# Fitting a minibinder to an anti-sigma factor antagonist

A protein surface that mixes greasy and polar side chains poses a chemical problem: a partner must cover the hydrocarbon without stranding polar groups away from water. Our site, on an anti-sigma factor antagonist from Micromonosporaceae, is such a surface, mostly helical, with leucines and valines alongside serines, threonines and arginines.

Target: MTDGRWEMSPDLESTAAELSLTVVRDGAEVRVAADGEVDMSTADSLRDCLDELLDQKPEKVVVDLAGVTFLDSSGIATLVRAYNRAINQGAGLNVVNCQANVRRVLELTGLLAVMTEGT

Starting minibinder, 63 residues: PLSERERVALQAEYFRRIFEVFEERLRRAGPGERAEIREDMEAVLDFAPDPETREELRRRIEQ

A model of the two together, with the target as the first chain:
Amino acid sequence: MTDGRWEMSPDLESTAAELSLTVVRDGAEVRVAADGEVDMSTADSLRDCLDELLDQKPEKVVVDLAGVTFLDSSGIATLVRAYNRAINQGAGLNVVNCQANVRRVLELTGLLAVMTEGT
Amino acid sequence: PLSERERVALQAEYFRRIFEVFEERLRRAGPGERAEIREDMEAVLDFAPDPETREELRRRIEQ
Repeated sequence: MTDGRWEMSPDLESTAAELSLTVVRDGAEVRVAADGEVDMSTADSLRDCLDELLDQKPEKVVVDLAGVTFLDSSGIATLVRAYNRAINQGAGLNVVNCQANVRRVLELTGLLAVMTEGT
Repeated sequence: PLSERERVALQAEYFRRIFEVFEERLRRAGPGERAEIREDMEAVLDFAPDPETREELRRRIEQ
């Protein structure tokens, strides 16, 4: 019997952007290091990761953007959501190590100052 | 360096793009998520570059 069986091609399911997230916990502080691109195809992964971390009620979340080469409006929206959630539960959220292009976007939206305040 | 007018125009453009993302998420959201998304949109308005942009985007939250 050879009919009725077929395989789904990985290439046909693939999308363009990739994002890798690494979480390190240090007491009441959690750090997520992002590597890759944050856009419409990957932003939900970052959002889900940050939501899970904030559910654990940390005192502070640090988003390390050293490996982020591209951040569009989807990425900005994700960071705002996480920041808003952090503030609403009495925690802090900071971004660190932004590359020049990402830093520029955060400056133009006014978010850099509030997300790098303090530390 | 950009003039103040040019800087404000670029900021307004980015805020419009951010709101497009929020509006797309509203289309997919359940009832509880919608309230959270609107709260996030309100938080972004605190950074709007000028009163006209703020007012325009606030009206979009109400839709």

All structures and effects on binding here are inferred by computation, not measured. The starting design, our first lead, has no reliably predicted way of sitting on the target. Each candidate changes the current lead and is compared with it.

## 1. Leu2Asn

Q: Binder Leu2 lies in a loop at the start of the chain, with no established contacts. What's Leu2Asn likely to do to binding?

A: Likely nothing. The binder still finds no convincing placement, so the starting design remains the lead.

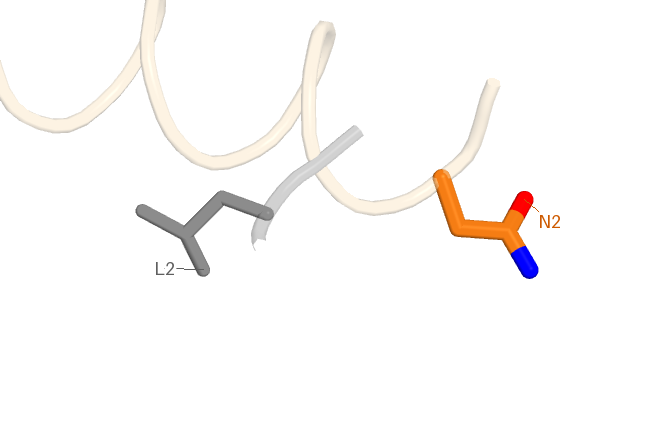
Leu2Asn, with the old binder overlaid on the new pose and no target residue near enough to draw; close-ups show old side chains in gray, new ones in orange and target residues in blue. Dashes in these pictures mark polar contacts in a single prediction; the description keeps to bonds found in a majority of the models.

## 2. Phe15Trp

Q: Phe15, in the binder's first helix, also has no established contacts. How does Phe15Trp affect the bound state?

A: The predicted bound state is greatly stabilised. Trp15 rests against target Thr109 and Leu111 and hydrogen-bonds to the Thr109 backbone. Tryptophan offers a broader ring and an NH donor that phenylalanine lacks, which together probably anchor the helix. This becomes the current lead.

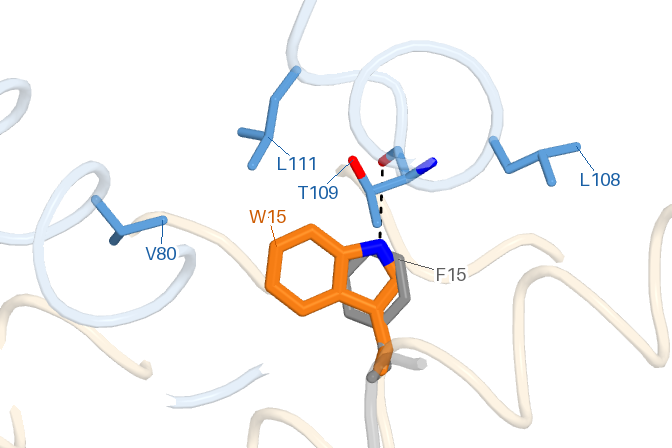
Phe15Trp beside target Val80, Leu108, Thr109 and Leu111.

## 3. Ala48Val

Q: Binder Ala48 sits in a loop and makes no consistent target contact. Does Ala48Val improve, impair or maintain binding?

A: It likely impairs it badly, so we keep alanine. Val48 makes no consistent contact either, but binder Val21 leaves target Ser74, binder Glu36 loses its salt bridge to Arg81, and binder Phe47 trades Gly110 for Tyr83. The branched side chain may disturb the loop and, through it, the wider fit.

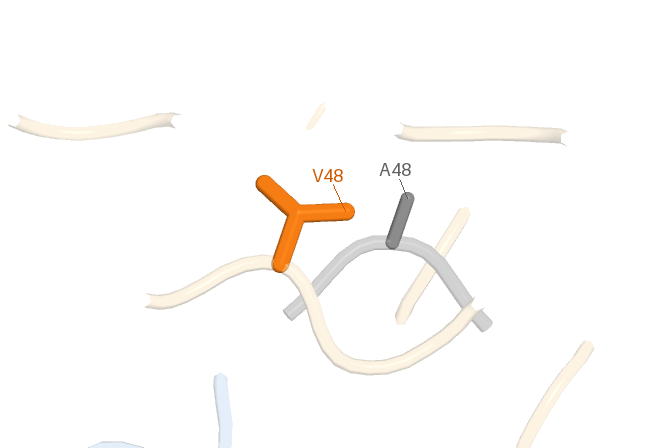
Ala48Val, with no target residue near enough to draw.

## 4. Arg17Leu

Q: Arg17, in the binder's first helix, only grazes target Ser73. How does Arg17Leu rate as a modification?

A: Very harmful to binding, most likely. The binder no longer docks convincingly, and the lead stands. A greasy side chain may suit this polar edge poorly, though so faint a contact hardly explains the loss.

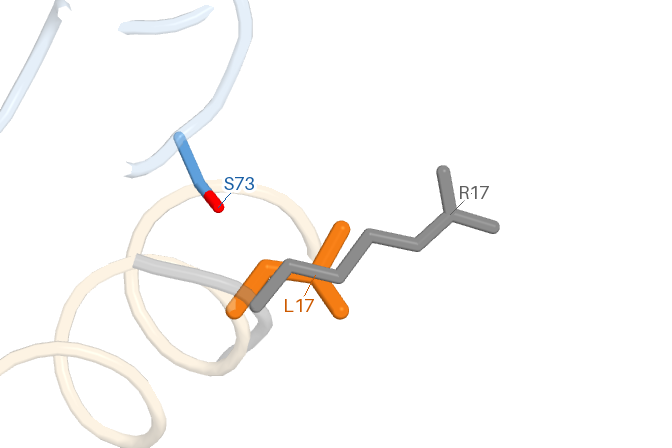
Arg17Leu near target Ser73.

## 5. Tyr14Leu

Q: Tyr14, on the same binder helix, lies against target Val105, Leu108 and Thr109. What is the binding outcome of Tyr14Leu?

A: Severely impaired binding is predicted, with no dependable placement left. Leucine is hydrophobic too, but probably cannot span three residues as the flat ring does. Tyr14 stays.

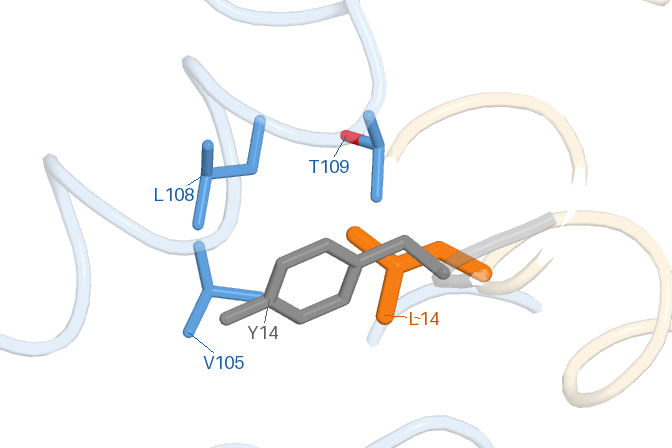
Tyr14Leu with target Val105, Leu108 and Thr109.

## 6. Phe47Leu

Q: Phe47, in the binder's second helix, covers target Gly110, Leu111 and Val114. What's Phe47Leu likely to do to binding?

A: Likely diminish it sharply. Leu47 keeps Leu111 and picks up Tyr83, but loses Gly110 and Val114. Glycine leaves backbone exposed, which a flat ring plausibly covers better than a branched chain. We keep Phe47.

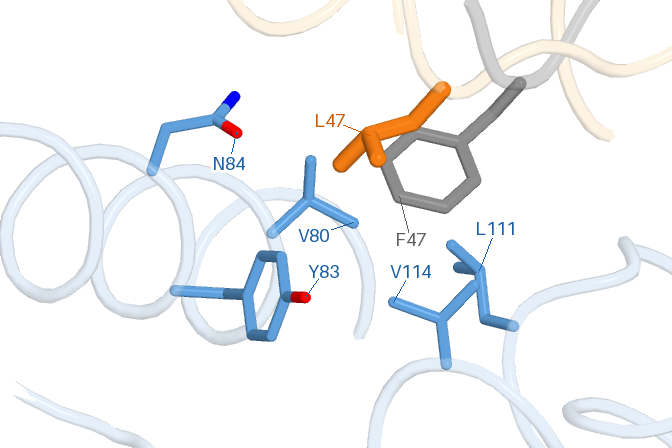
Phe47Leu, with the old binder overlaid on the new pose, among target Val80, Tyr83, Asn84, Leu111 and Val114.

## 7. Arg17Gln

Q: Binder Arg17 has just its glancing contact with target Ser73. What is the impact of Arg17Gln on the bound state?

A: The bound state is stabilised in the prediction, and this is the new lead. Gln17 also just brushes Ser73, so contacts don't explain the gain. Perhaps it helps to shed the charge while staying polar, which leucine does not do.

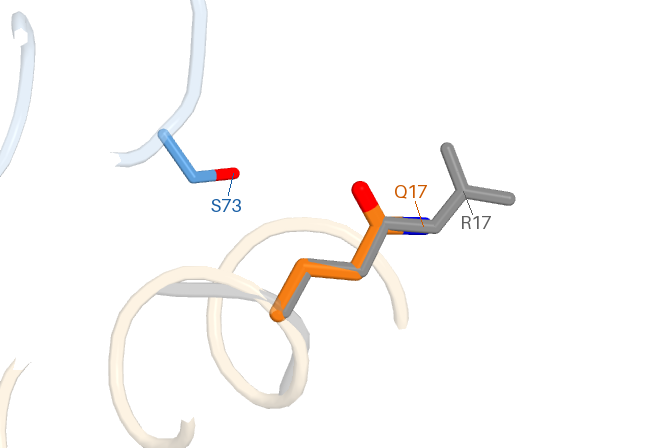
Arg17Gln near target Ser73.

## 8. Tyr14Trp/Gln17Ile

Q: Binder Tyr14 contacts target Val105, Leu108 and Thr109, while binder Gln17 skims Ser73. Does Tyr14Trp/Gln17Ile improve, impair or maintain binding?

A: It likely impairs it greatly. The binder loses its defined position, and neither change is kept. Tryptophan may be too bulky, or isoleucine may share leucine's apparent problem at 17; this pair cannot tell us which.

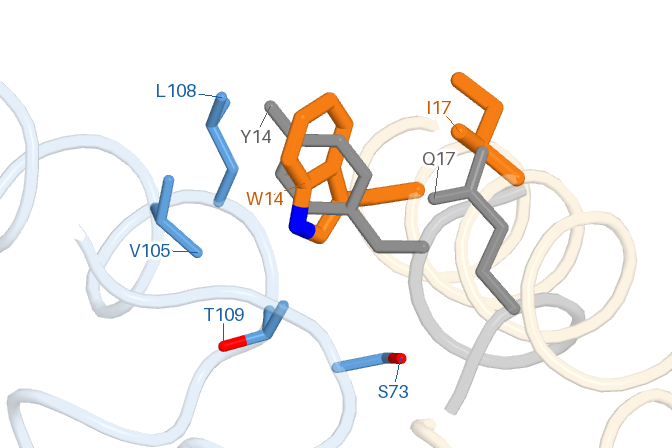
Tyr14Trp/Gln17Ile with target Ser73, Val105, Leu108 and Thr109.

## 9. Phe47Arg

Q: Binder Phe47 sits on target Gly110, Leu111 and Val114. How would you rate Phe47Arg?

A: Strongly harmful to binding, most likely, and no trustworthy pose emerges. Arginine removes the ring, as leucine does, and brings a charge to a nonpolar patch that presumably cannot compensate for it. The lead is unchanged.

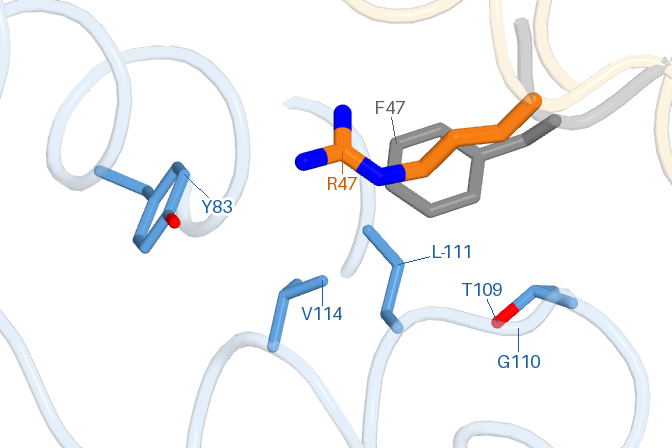
Phe47Arg, overlaid on the earlier design's pose, with target Tyr83, Thr109, Gly110, Leu111 and Val114.

## 10. Leu10Met

Q: Leu10, in the binder's first helix, leans on target Leu108. How would you characterise the outcome of Leu10Met?

A: Weaker predicted binding, so Leu10 stays. Met10 touches the same Leu108, leaving no obvious explanation, though a more flexible chain may cost more to hold still.

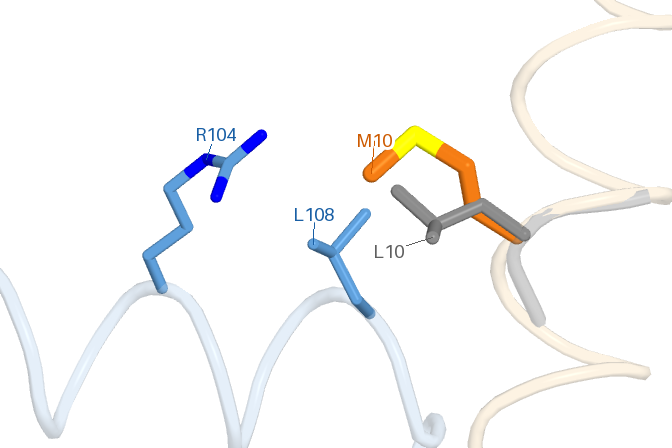
Leu10Met beside target Arg104 and Leu108.

## 11. Glu39Ser/Val44Ala

Q: In the binder's second helix, Glu39 has no lasting target contact and Val44 presses on target Val80. What's Glu39Ser/Val44Ala likely to do to binding?

A: Likely enhance it, and both changes join the lead. Ser39 hydrogen-bonds to target Asn84 through its side chain and backbone, while Ala44 scarcely reaches Val80. Binder Trp15 now meets Val80, and binder Ala43 meets Asn84. Smaller side chains may let the helices settle closer, but neither change can be credited alone.

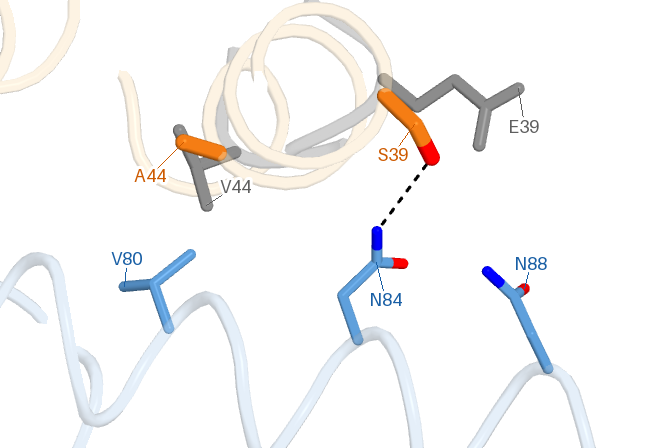
Glu39Ser/Val44Ala with target Val80, Asn84 and Asn88.

## 12. Trp15Met

Q: Binder Trp15 touches target Val80, Thr109 and Leu111 and hydrogen-bonds to the Thr109 backbone. How does Trp15Met affect the bound state?

A: The modelled bound state is heavily destabilised, with no clear docking position. Methionine, like the original phenylalanine, lacks both the double ring and its NH, supporting the idea that tryptophan is an anchor. Trp15 stays.

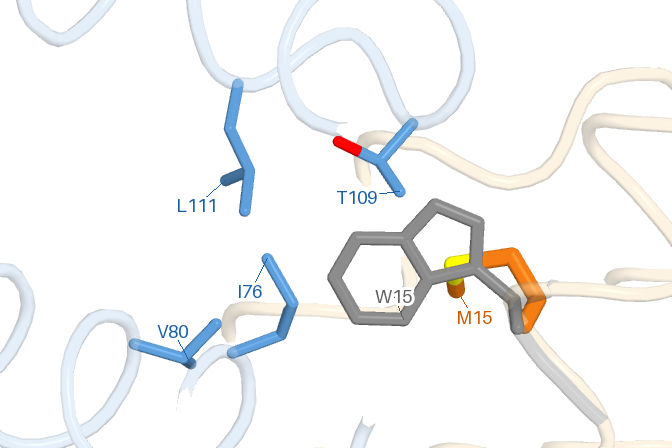
Trp15Met, overlaid on the earlier design's pose, with target Ile76, Val80, Thr109 and Leu111.

## 13. Phe22Leu

Q: Phe22, in the binder's first helix, spans target Ala77 and Val80. Does Phe22Leu improve, impair or maintain binding?

A: It likely impairs it substantially. Leu22 holds Ala77 but loses Val80, probably for lack of reach. A new contact between binder Gln11 and target Leu108 does not make up the difference, and the lead stands.

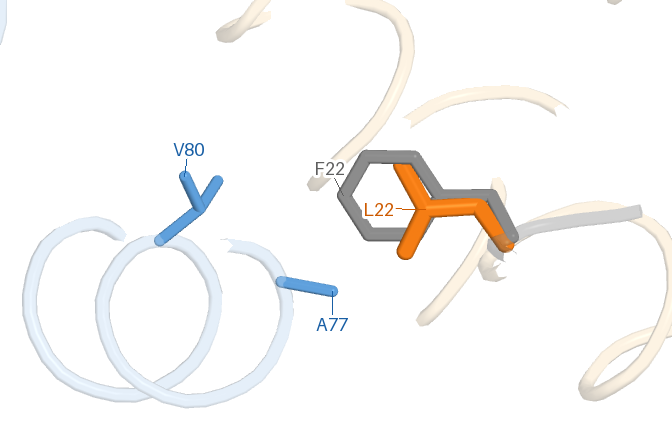
Phe22Leu with target Ala77 and Val80.

## 14. Ala44Met

Q: Binder Ala44 makes only marginal contact with target Val80. How does Ala44Met rate?

A: Very harmful to binding, most likely. Met44 reaches target Ala77 and Val80, but the binder shifts. Its Trp15 trades Val80 for Ile76 and its Ile18 loses Ile76 and Ala77, although its Phe22 gains Ser73 and its Arg25 a hydrogen bond to Ser74. The long side chain seems to wedge its neighbours out of place. We keep Ala44.

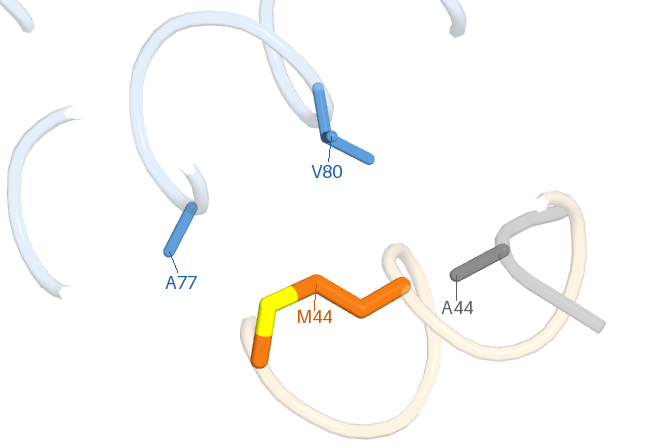
Ala44Met with target Ala77 and Val80.

## 15. Phe22Tyr

Q: Binder Phe22 rests on target Ala77 and Val80. What is the binding outcome of Phe22Tyr?

A: Impaired binding is expected, though less so than with leucine. Tyr22 also retains Ala77 and loses Val80. Its hydroxyl may push the ring off this nonpolar spot, so length alone seems insufficient. Phe22 stays.

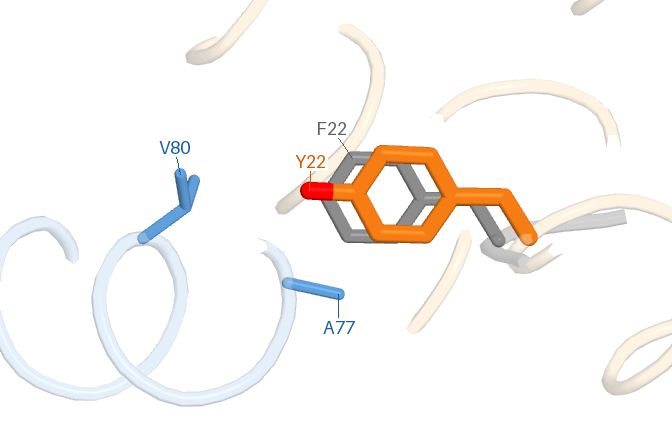
Phe22Tyr with target Ala77 and Val80.

## 16. Asp40Trp

Q: Asp40, in the binder's second helix, lies against target Arg81 and hydrogen-bonds to Asn84. What's Asp40Trp likely to do to binding?

A: Likely diminish it greatly. No credible pose remains, and the change is dropped. A small acid suits the neighbouring arginine and amide, whereas tryptophan removes the charge and probably crowds them.

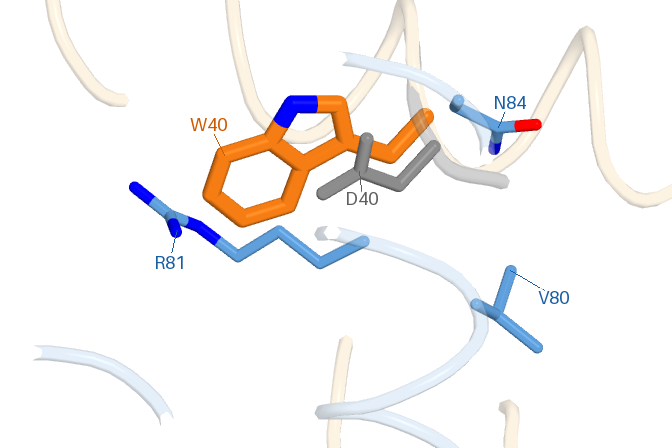
Asp40Trp with target Val80, Arg81 and Asn84.

## What this target wants

The best design is candidate 11, carrying Phe15Trp/Arg17Gln/Glu39Ser/Val44Ala. Its predicted binding is far better than the start's, with a confidently modelled interface.

Final sequence: PLSERERVALQAEYWRQIFEVFEERLRRAGPGERAEIRSDMEAALDFAPDPETREELRRRIEQ

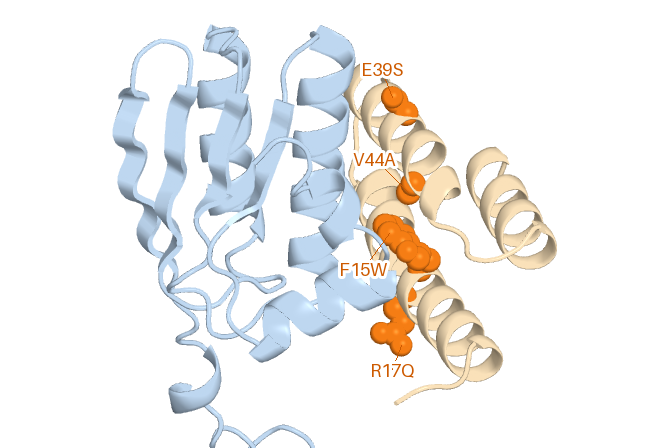
The final complex, with the target in pale blue, the binder in pale orange and side chains that differ from the start as orange spheres.

The predictions favor four particular aromatics on the binder. Trp15 covers target Val80, Thr109 and Leu111 and bonds to the Thr109 backbone. Tyr14 lies across Val105, Leu108 and Thr109, Phe22 across Ala77 and Val80, and Phe47 across Gly110, Leu111 and Val114. Binder Ile18 and Val21, never varied, add nonpolar packing around target Ser73 and Ala77.

Around this core, the modelled interface uses polar partners. Binder Ser39 and Asp40 hydrogen-bond to target Asn84, where binder Ala43 also packs. Binder Glu36 pairs with Arg81, binder Arg25 bonds to Thr78 and the Ser74 backbone, and binder Gln11 to the Thr109 backbone. Of these, only position 40 is tested alone.

Elsewhere on the binder, the predictions favor neutral, polar glutamine at 17, leucine over methionine at 10, and small side chains at 44 and 48. They argue against swapping the aromatics for aliphatic chains, and against a hydroxyl at 22, a positive charge at 47, a greasy residue at 17 or a bulky ring at 40.